# Shaping a minibinder against a cadherin-like domain

The target is a cadherin-like domain-containing protein from Candidatus Dactylopiibacterium carminicum, and the sequence used here may be a single domain of it.

Target sequence: MPRAVGQLNNPPVAVADVATTRINTAVFIDALANDTDKEGDPLSFRNVTIADEKQGEVAQDYMDDKFVIKYTPAPGFTGTAIIHYVVADARGDTDSSYVTVTVTP

The site lies mostly on the target's β-strands. I82, H84, V86 and Y98 offer surfaces for packing, with A51 and D52 in a neighbouring loop. A polar stretch from R91 to S96 includes the acidic D93 and D95, with N9 and P11 nearby.

The starting binder has 76 residues: MSDEEIKREARRILREKAKYMGLEIGEAKVVDIVIDGEEYKANISLMRRRGMPLFYEVLLVDKKNNKLHKFRFKAN

A model of the two together, with the target as the first chain:
């Protein structure tokens, strides 16, 4: 049986995530854990944004050999925060998704 | 408005705005748009995928109906 020859790279597939934290408490989100590249190539964030700054701030971070999102709720914020991200594979192909964070009192 | 009407209007507005946003591939920006009197926050990013022309991908936050709309349109 012939095997596939050359590079059979599929674009990355980003999958929406959920997370929970408490008021005034930062949380680290492994958003890439459920995102896949069929060939197993490593994924990285090209961009991480939060649409509504009243919900807090986001940053990329690196923990346990993985890229993660650090979300810090705005002081006193409770409710739902939406974080958008763009992932890329080593070839530069992209996909995007989001994280829905519930911030409890 | 229905989800499809919201996406159609958002696409129309954002297609025009995207021309002047200067996004780089993989870059995303947030803009506010208004549809039928309601304000929406739109996260718009310029995307590259193998075998396709460049396109914009939008995550539109529909706070009133507690939902997100995701759609794309070709970059010209």
């Amino acid at each position: 049986m012939p095997r596939a020859v050359g590079q059979l790279n599929n674009p990355p597939v980003a999958v929406a995530d959920v997370a929970t934290t408490r008021i005034n408490t930062a949380v680290f989100i492994d958003a890439l854990a459920n995102d896949t590249d069929k060939e197993g190539d490593p994924l990285s964030f090209r961009n991480v944004t939060i649409a509504d700054e009243k919900q807090g701030e986001v940053a990329q971070d690196y923990m346990d050999d993985k890229f993660v999102i650090k979300y810090t709720p705005a002081p006193g914020f409770t409710g739902t925060a939406i974080i958008h991200y763009v992932v890329a594979d080593a070839r530069g192909d992209t996909d995007s998704s989001y994280v829905t964070v519930t911030v409890t009192p | 408005m229905s989800d499809e009407e919201i996406k159609r209007e958002a696409r129309r507005i954002l297609r025009e705005k995207a021309k002047y946003m200067g996004l780089e591939i993989g870059e995303a920006k947030v803009v506010d748009i208004v549809i039928d009197g309601e304000e929406y926050k739109a996260n718009i990013s310029l995307m590259r995928r193998r075998g396709m022309p460049l396109f914009y991908e939008v995550l539109l936050v529909d706070k009133k109906n507690n939902k997100l709309h995701k759609f794309r349109f070709k970059a010209n």

Nothing here is measured: the structures are computed, and every statement about binding is inferred from them. Each variant is made from, and compared with, the best design so far, called the template.

## The rim and the surface around target H84

The first variant carries K64S, and predicted binding is improved. This binder loop position makes no steady target contact as either lysine or serine. Nearby, binder V61 gains packing against target I82, so the benefit may be indirect. K64S enters the template.

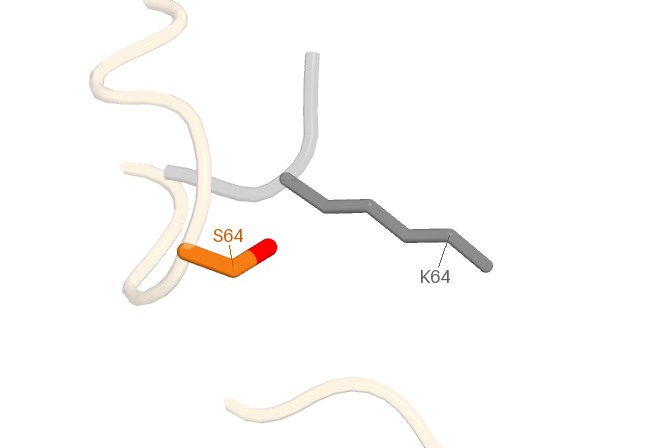
K64S, with the old binder laid onto the new pose, the old side chain gray and the new one orange; target residues, blue in close-ups, are too distant to appear here. Here and below, any dashes link polar atoms that lie close in one sampled model; the description keeps to bonds found in a majority of the models.

With N43L, on the binder's second strand, predicted affinity is much higher. The asparagine hydrogen-bonds to target T49 and rests against H84, whereas leucine packs against T49, A51 and H84. Binder V30 and K41 lose their contacts with target A51. A plausible reading is that this patch rewards nonpolar coverage more than a hydrogen bond that water could also supply. N43L is kept.

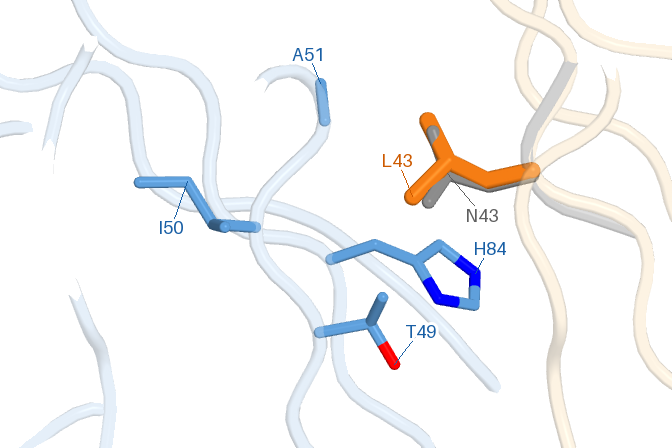
N43L beside target T49, I50, A51 and H84.

## The loop by target D93 and the patch around target Y98

R50Y+K67I leaves predicted binding unchanged. Tyrosine at binder position 50 removes a positive charge near target R91 and touches N9, but gives up the salt bridge to D93; the backbone hydrogen bond to D93 persists. In another binder loop, I67 reaches target I82 and Y98, where lysine has no steady contact, while binder N65 and L68 lose their packing there. Gains and losses may cancel, and neither change is adopted.

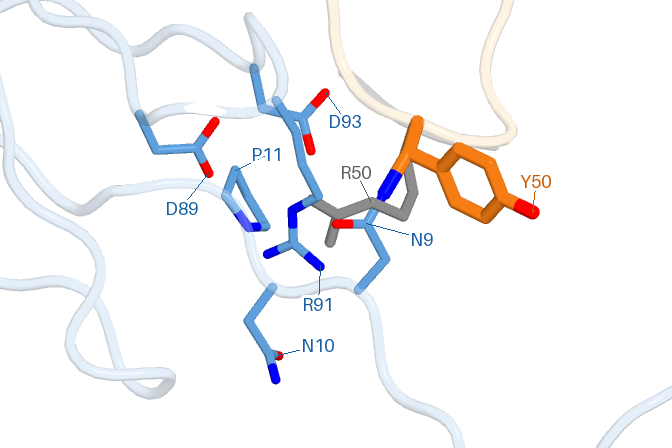
R50Y among target residues including N9, P11, R91 and D93.

The next variant is L59F+K67I, and the modelled interface improves. On the binder's third strand, L59 contacts target H84 and Y98; phenylalanine keeps these and extends to S96 and S97. Binder I67 also settles against target Y98, although L43, V61 and L68 of the binder shed some packing. A broad ring and an aliphatic side chain seem suited to this aromatic patch, but the variant does not separate their contributions. Both are carried forward.

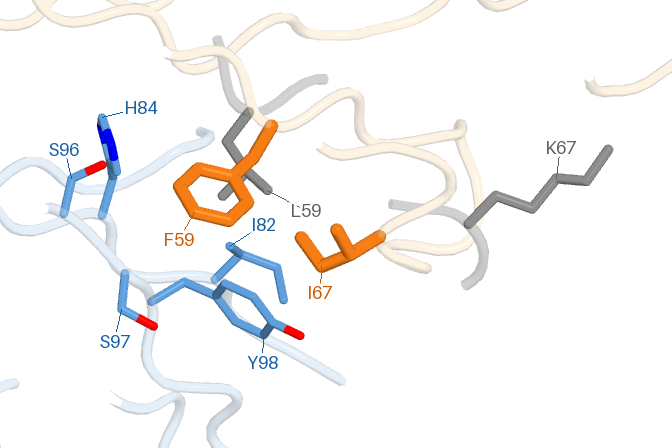
L59F+K67I with target I82, H84, S96, S97 and Y98.

For M47I+R48N, predicted affinity is about the same. Binder M47 lies across target V86, T94, D95 and S96, while the shorter isoleucine reaches only T94 and D95. At binder position 48, asparagine replaces the salt bridge to target D93 with a hydrogen bond and loses arginine's bonds to the R91 and G92 backbone. Main-chain pairing with target T94 survives, and new contacts, including a hydrogen bond from binder S45 to target S96, may compensate. The template stays as it is.

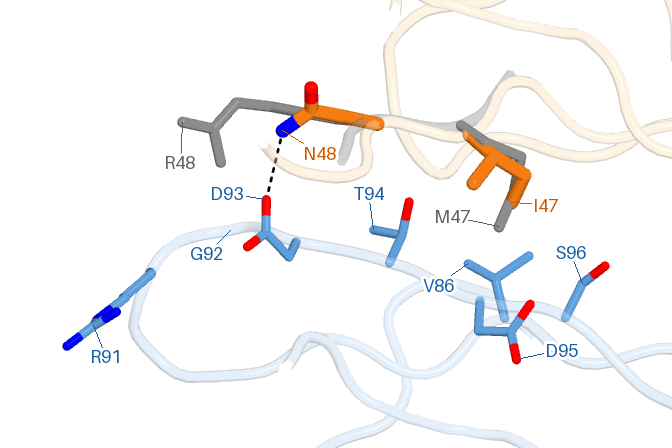
M47I+R48N against target V86 and the stretch from R91 to S96.

R48Q+V61G sharply reduces predicted binding and is set aside. Glutamine keeps the bonds to target G92 and T94 but loses those to R91 and D93. Glycine removes binder V61's glancing contact with target I82. Since the preceding variant loses the same salt bridge without a net cost, suspicion falls on glycine, which tends to destabilize β-strands. Neither change is tested alone, however.

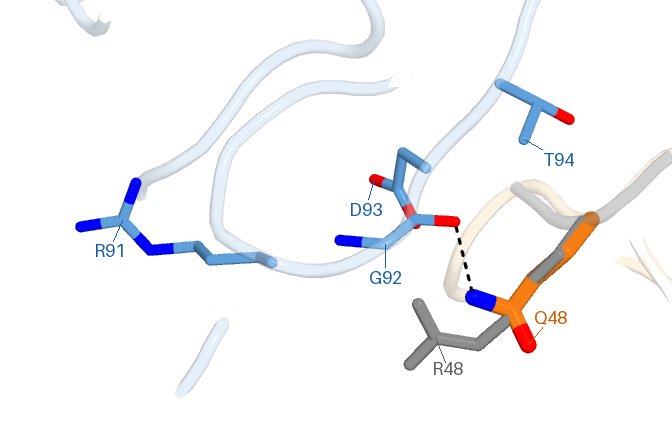
R48Q beside target R91, G92, D93 and T94.

When R50Y is tried by itself, predicted binding is again unchanged. The binder's arginine sits near the like-charged target R91, while tyrosine leans on target L8. Both hydrogen-bond to target D93 through their backbone, which may be why the side chain matters little. The template retains R50.

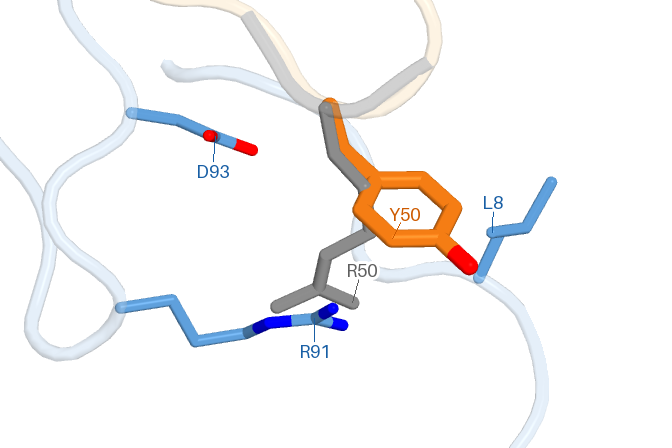
R50Y with target L8, R91 and D93.

With I67L, predicted affinity is much lower. Either side chain packs against target Y98, and binder I25 even gains a backbone hydrogen bond to target R46, so the contacts do not explain the drop. The isomers branch at different carbons, which might alter how the binder loop sits. I67 stays.

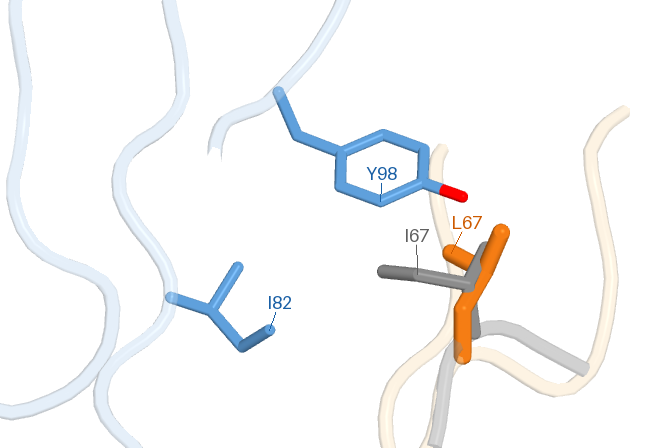
I67L next to target I82 and Y98.

## The binder's sheet and its adjoining loop

F59R makes the modelled interface deteriorate. Arginine still lies against target S97 and Y98 and forms hydrogen bonds with S96, but it loses phenylalanine's packing against H84 and S96. The new polar bonds, including one from binder S45 to target H84, apparently do not repay the loss of the ring and the cost of partly burying a charge. F59 is retained.

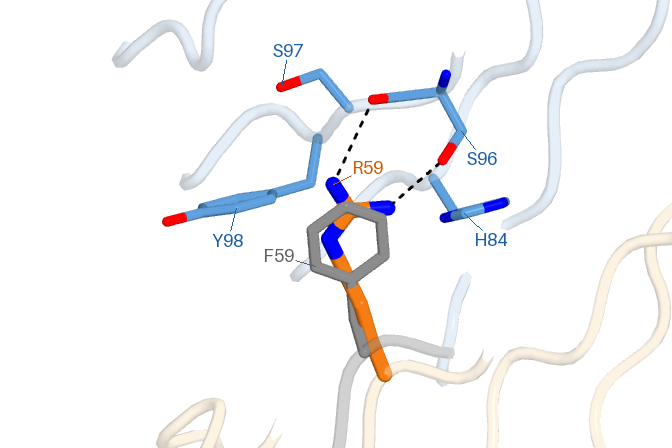
F59R facing target H84, S96, S97 and Y98.

For A28L+S45N, predicted binding is greatly reduced. In the template, A28 on the binder's first strand touches target N47, and S45 on the second only grazes target H84, V86 and S96. The variant cannot be placed reliably on the target, so its contacts are unknown. Both changes add bulk, and either might crowd the interface. Neither is kept.

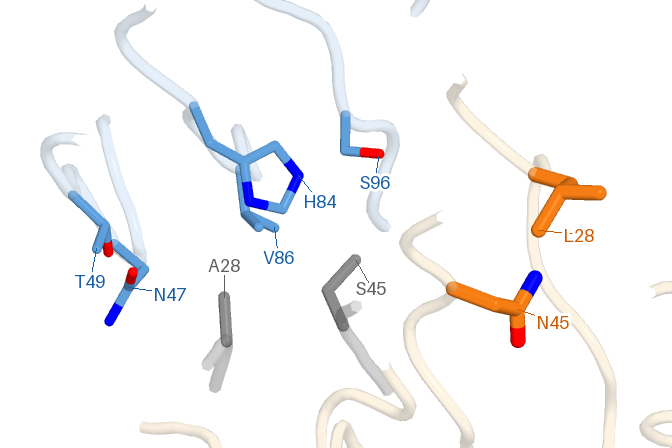
A28L+S45N laid onto the earlier design's pose, with target N47, T49, H84, V86 and S96.

R49Q+E57K gives higher predicted affinity. In the binder loop, glutamine gives up R49's salt bridge to target D95 but preserves packing with P11 and a hydrogen bond to the T94 backbone. On the third strand, binder E57 holds a negative charge close to target D95; lysine forms a salt bridge there instead and bonds to the backbone of target S96. The aspartate thus changes partners and loses a repulsive neighbour, a likely reason for the gain. The changes enter the template together.

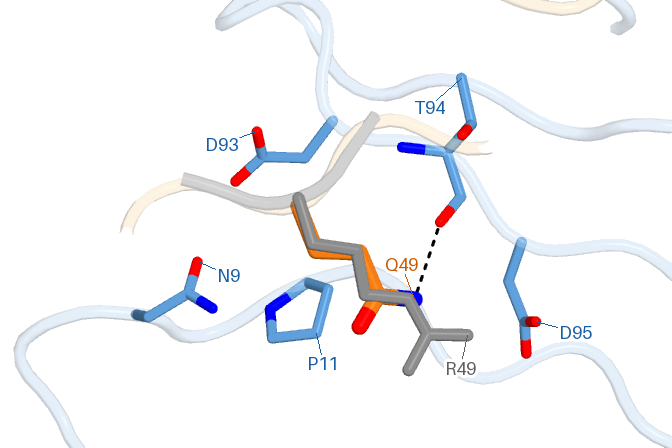
R49Q near target N9, P11, D93, T94 and D95.

After Y40F, the modelled interface is neither better nor worse. This position on the binder's second strand has no lasting target contact with or without its hydroxyl group, consistent with the neutral result. Y40 remains.

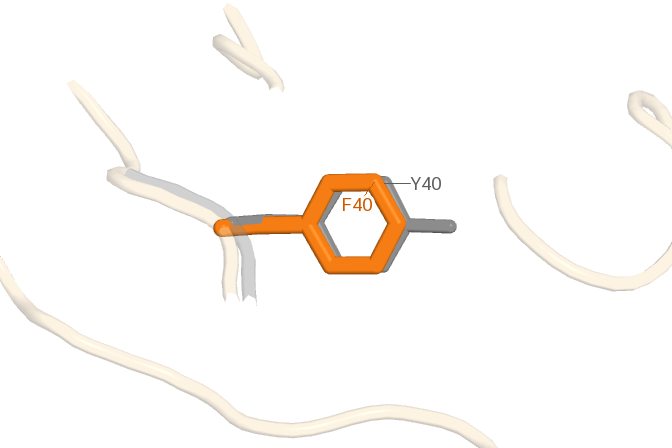
Y40F, with no target residue near enough to be drawn.

With M47W+G51V, the modelled interface deteriorates markedly. Methionine's packing across target V86, T94, D95 and S96 shrinks to a faint tryptophan contact with T94, and valine loses binder G51's light touch on target N9. Binder Q49 also loses its bond to target T94, and binder F59 its contact with target H84. A rigid indole may fit poorly where methionine can bend, or valine may distort the loop. The pair is dropped.

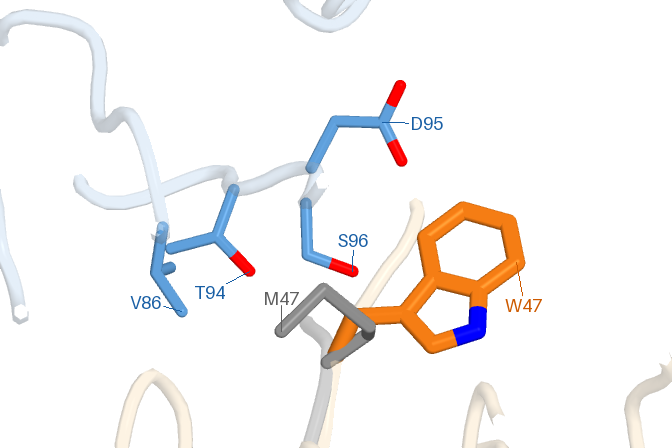
M47W with target V86, T94, D95 and S96.

## From target R46 across to target D93

Predicted affinity for G26P+K41R is lower. G26, on the binder's first strand, only brushes the target, whereas proline packs against target R46 and makes a backbone hydrogen bond to N47. Binder K41 rests against target D52; arginine adds a salt bridge to it and packing with A51. Against these gains, the hydrogen bonds from binder I25 to target R46 and from binder S45 to target S96 disappear. Proline's restricted backbone may shift the strand, though its effect is not isolated. The template is left alone.

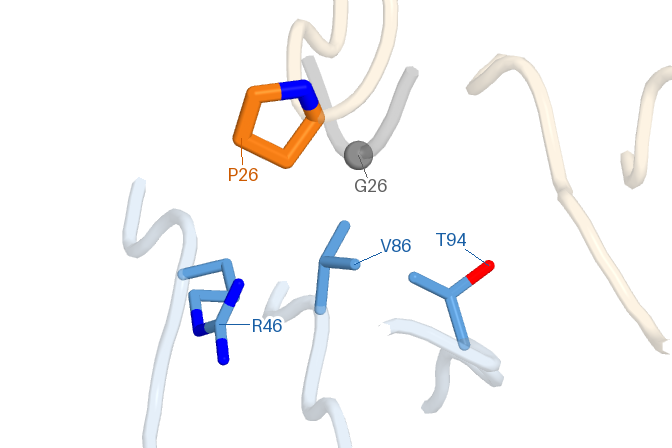
G26P near target R46, V86 and T94.

F59Q strongly reduces predicted binding. Glutamine hydrogen-bonds to target H84 and still touches Y98, but lacks the ring's packing against H84, S96 and S97. Together with F59R, this suggests that polar bonds are a poor substitute for broad nonpolar contact here. Phenylalanine stays.

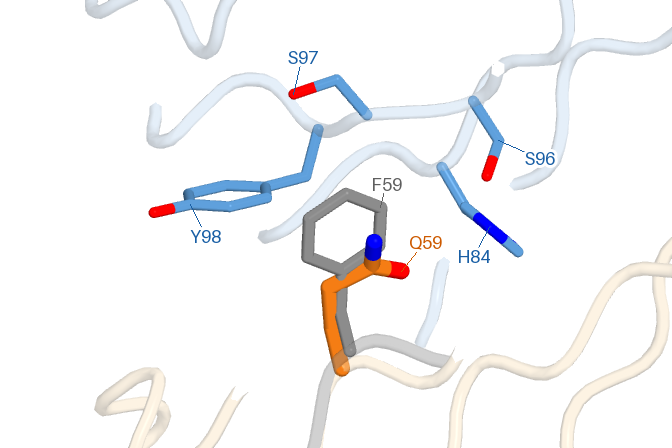
F59Q facing target H84, S96, S97 and Y98.

Q49E+R50Q leaves predicted affinity essentially level. Glutamate keeps the contact with target P11 but loses the bond to the T94 backbone. Glutamine at binder position 50 sheds both the repulsion and the hydrogen bond with target R91, along with packing against D93, while its backbone bond to D93 holds. The loop again appears tolerant of side-chain changes at these positions, and the variant is not adopted.

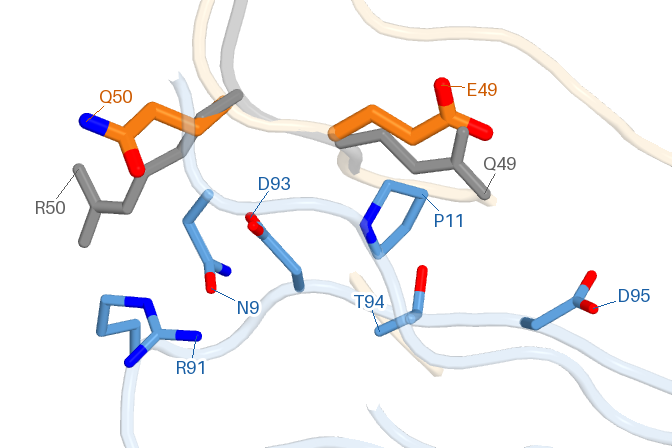
Q49E+R50Q with target N9, P11, R91, D93, T94 and D95.

## The interface as a whole

The best design carries N43L+R49Q+E57K+L59F+K64S+K67I. Its predicted binding is much improved over the start, and its interface is modelled with confidence.

Final sequence: MSDEEIKREARRILREKAKYMGLEIGEAKVVDIVIDGEEYKALISLMRQRGMPLFYKVFLVDKSNNILHKFRFKAN

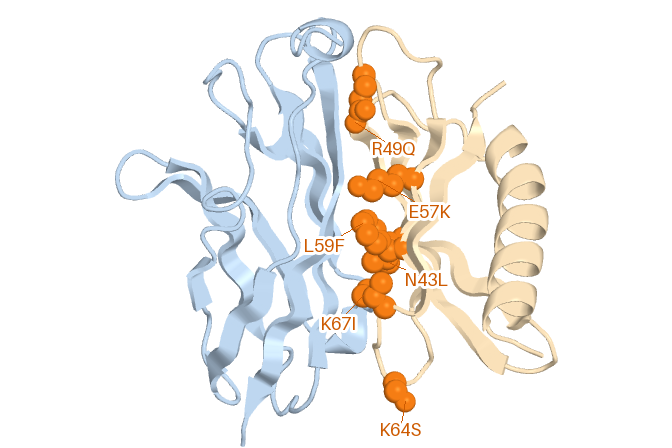
The final complex, with the target pale blue, the binder pale orange and the side chains that differ from the start shown as orange spheres.

The predictions favor nonpolar coverage of the target surface spanning A51, H84 and Y98. On the binder, that means leucine at 43, phenylalanine at 59, and isoleucine rather than leucine at 67. Opposite target D95, they favor lysine at binder position 57 paired with glutamine at 49. A flexible methionine at binder position 47 covers target V86 and T94 through S96, although isoleucine is tolerated alongside R48N. Binder positions 48 and 50 hold target T94 and D93 through backbone hydrogen bonds, and 50 accepts varied side chains. Away from direct contact, serine is preferred to lysine at binder position 64.

The clearest things to avoid in the binder, by these predictions, are polar or charged replacements for F59 and leucine at 67. The paired changes add less certain warnings against more bulk at 28 and 45, tryptophan at 47 with valine at 51, and glycine at 61 or proline at 26 within the strands.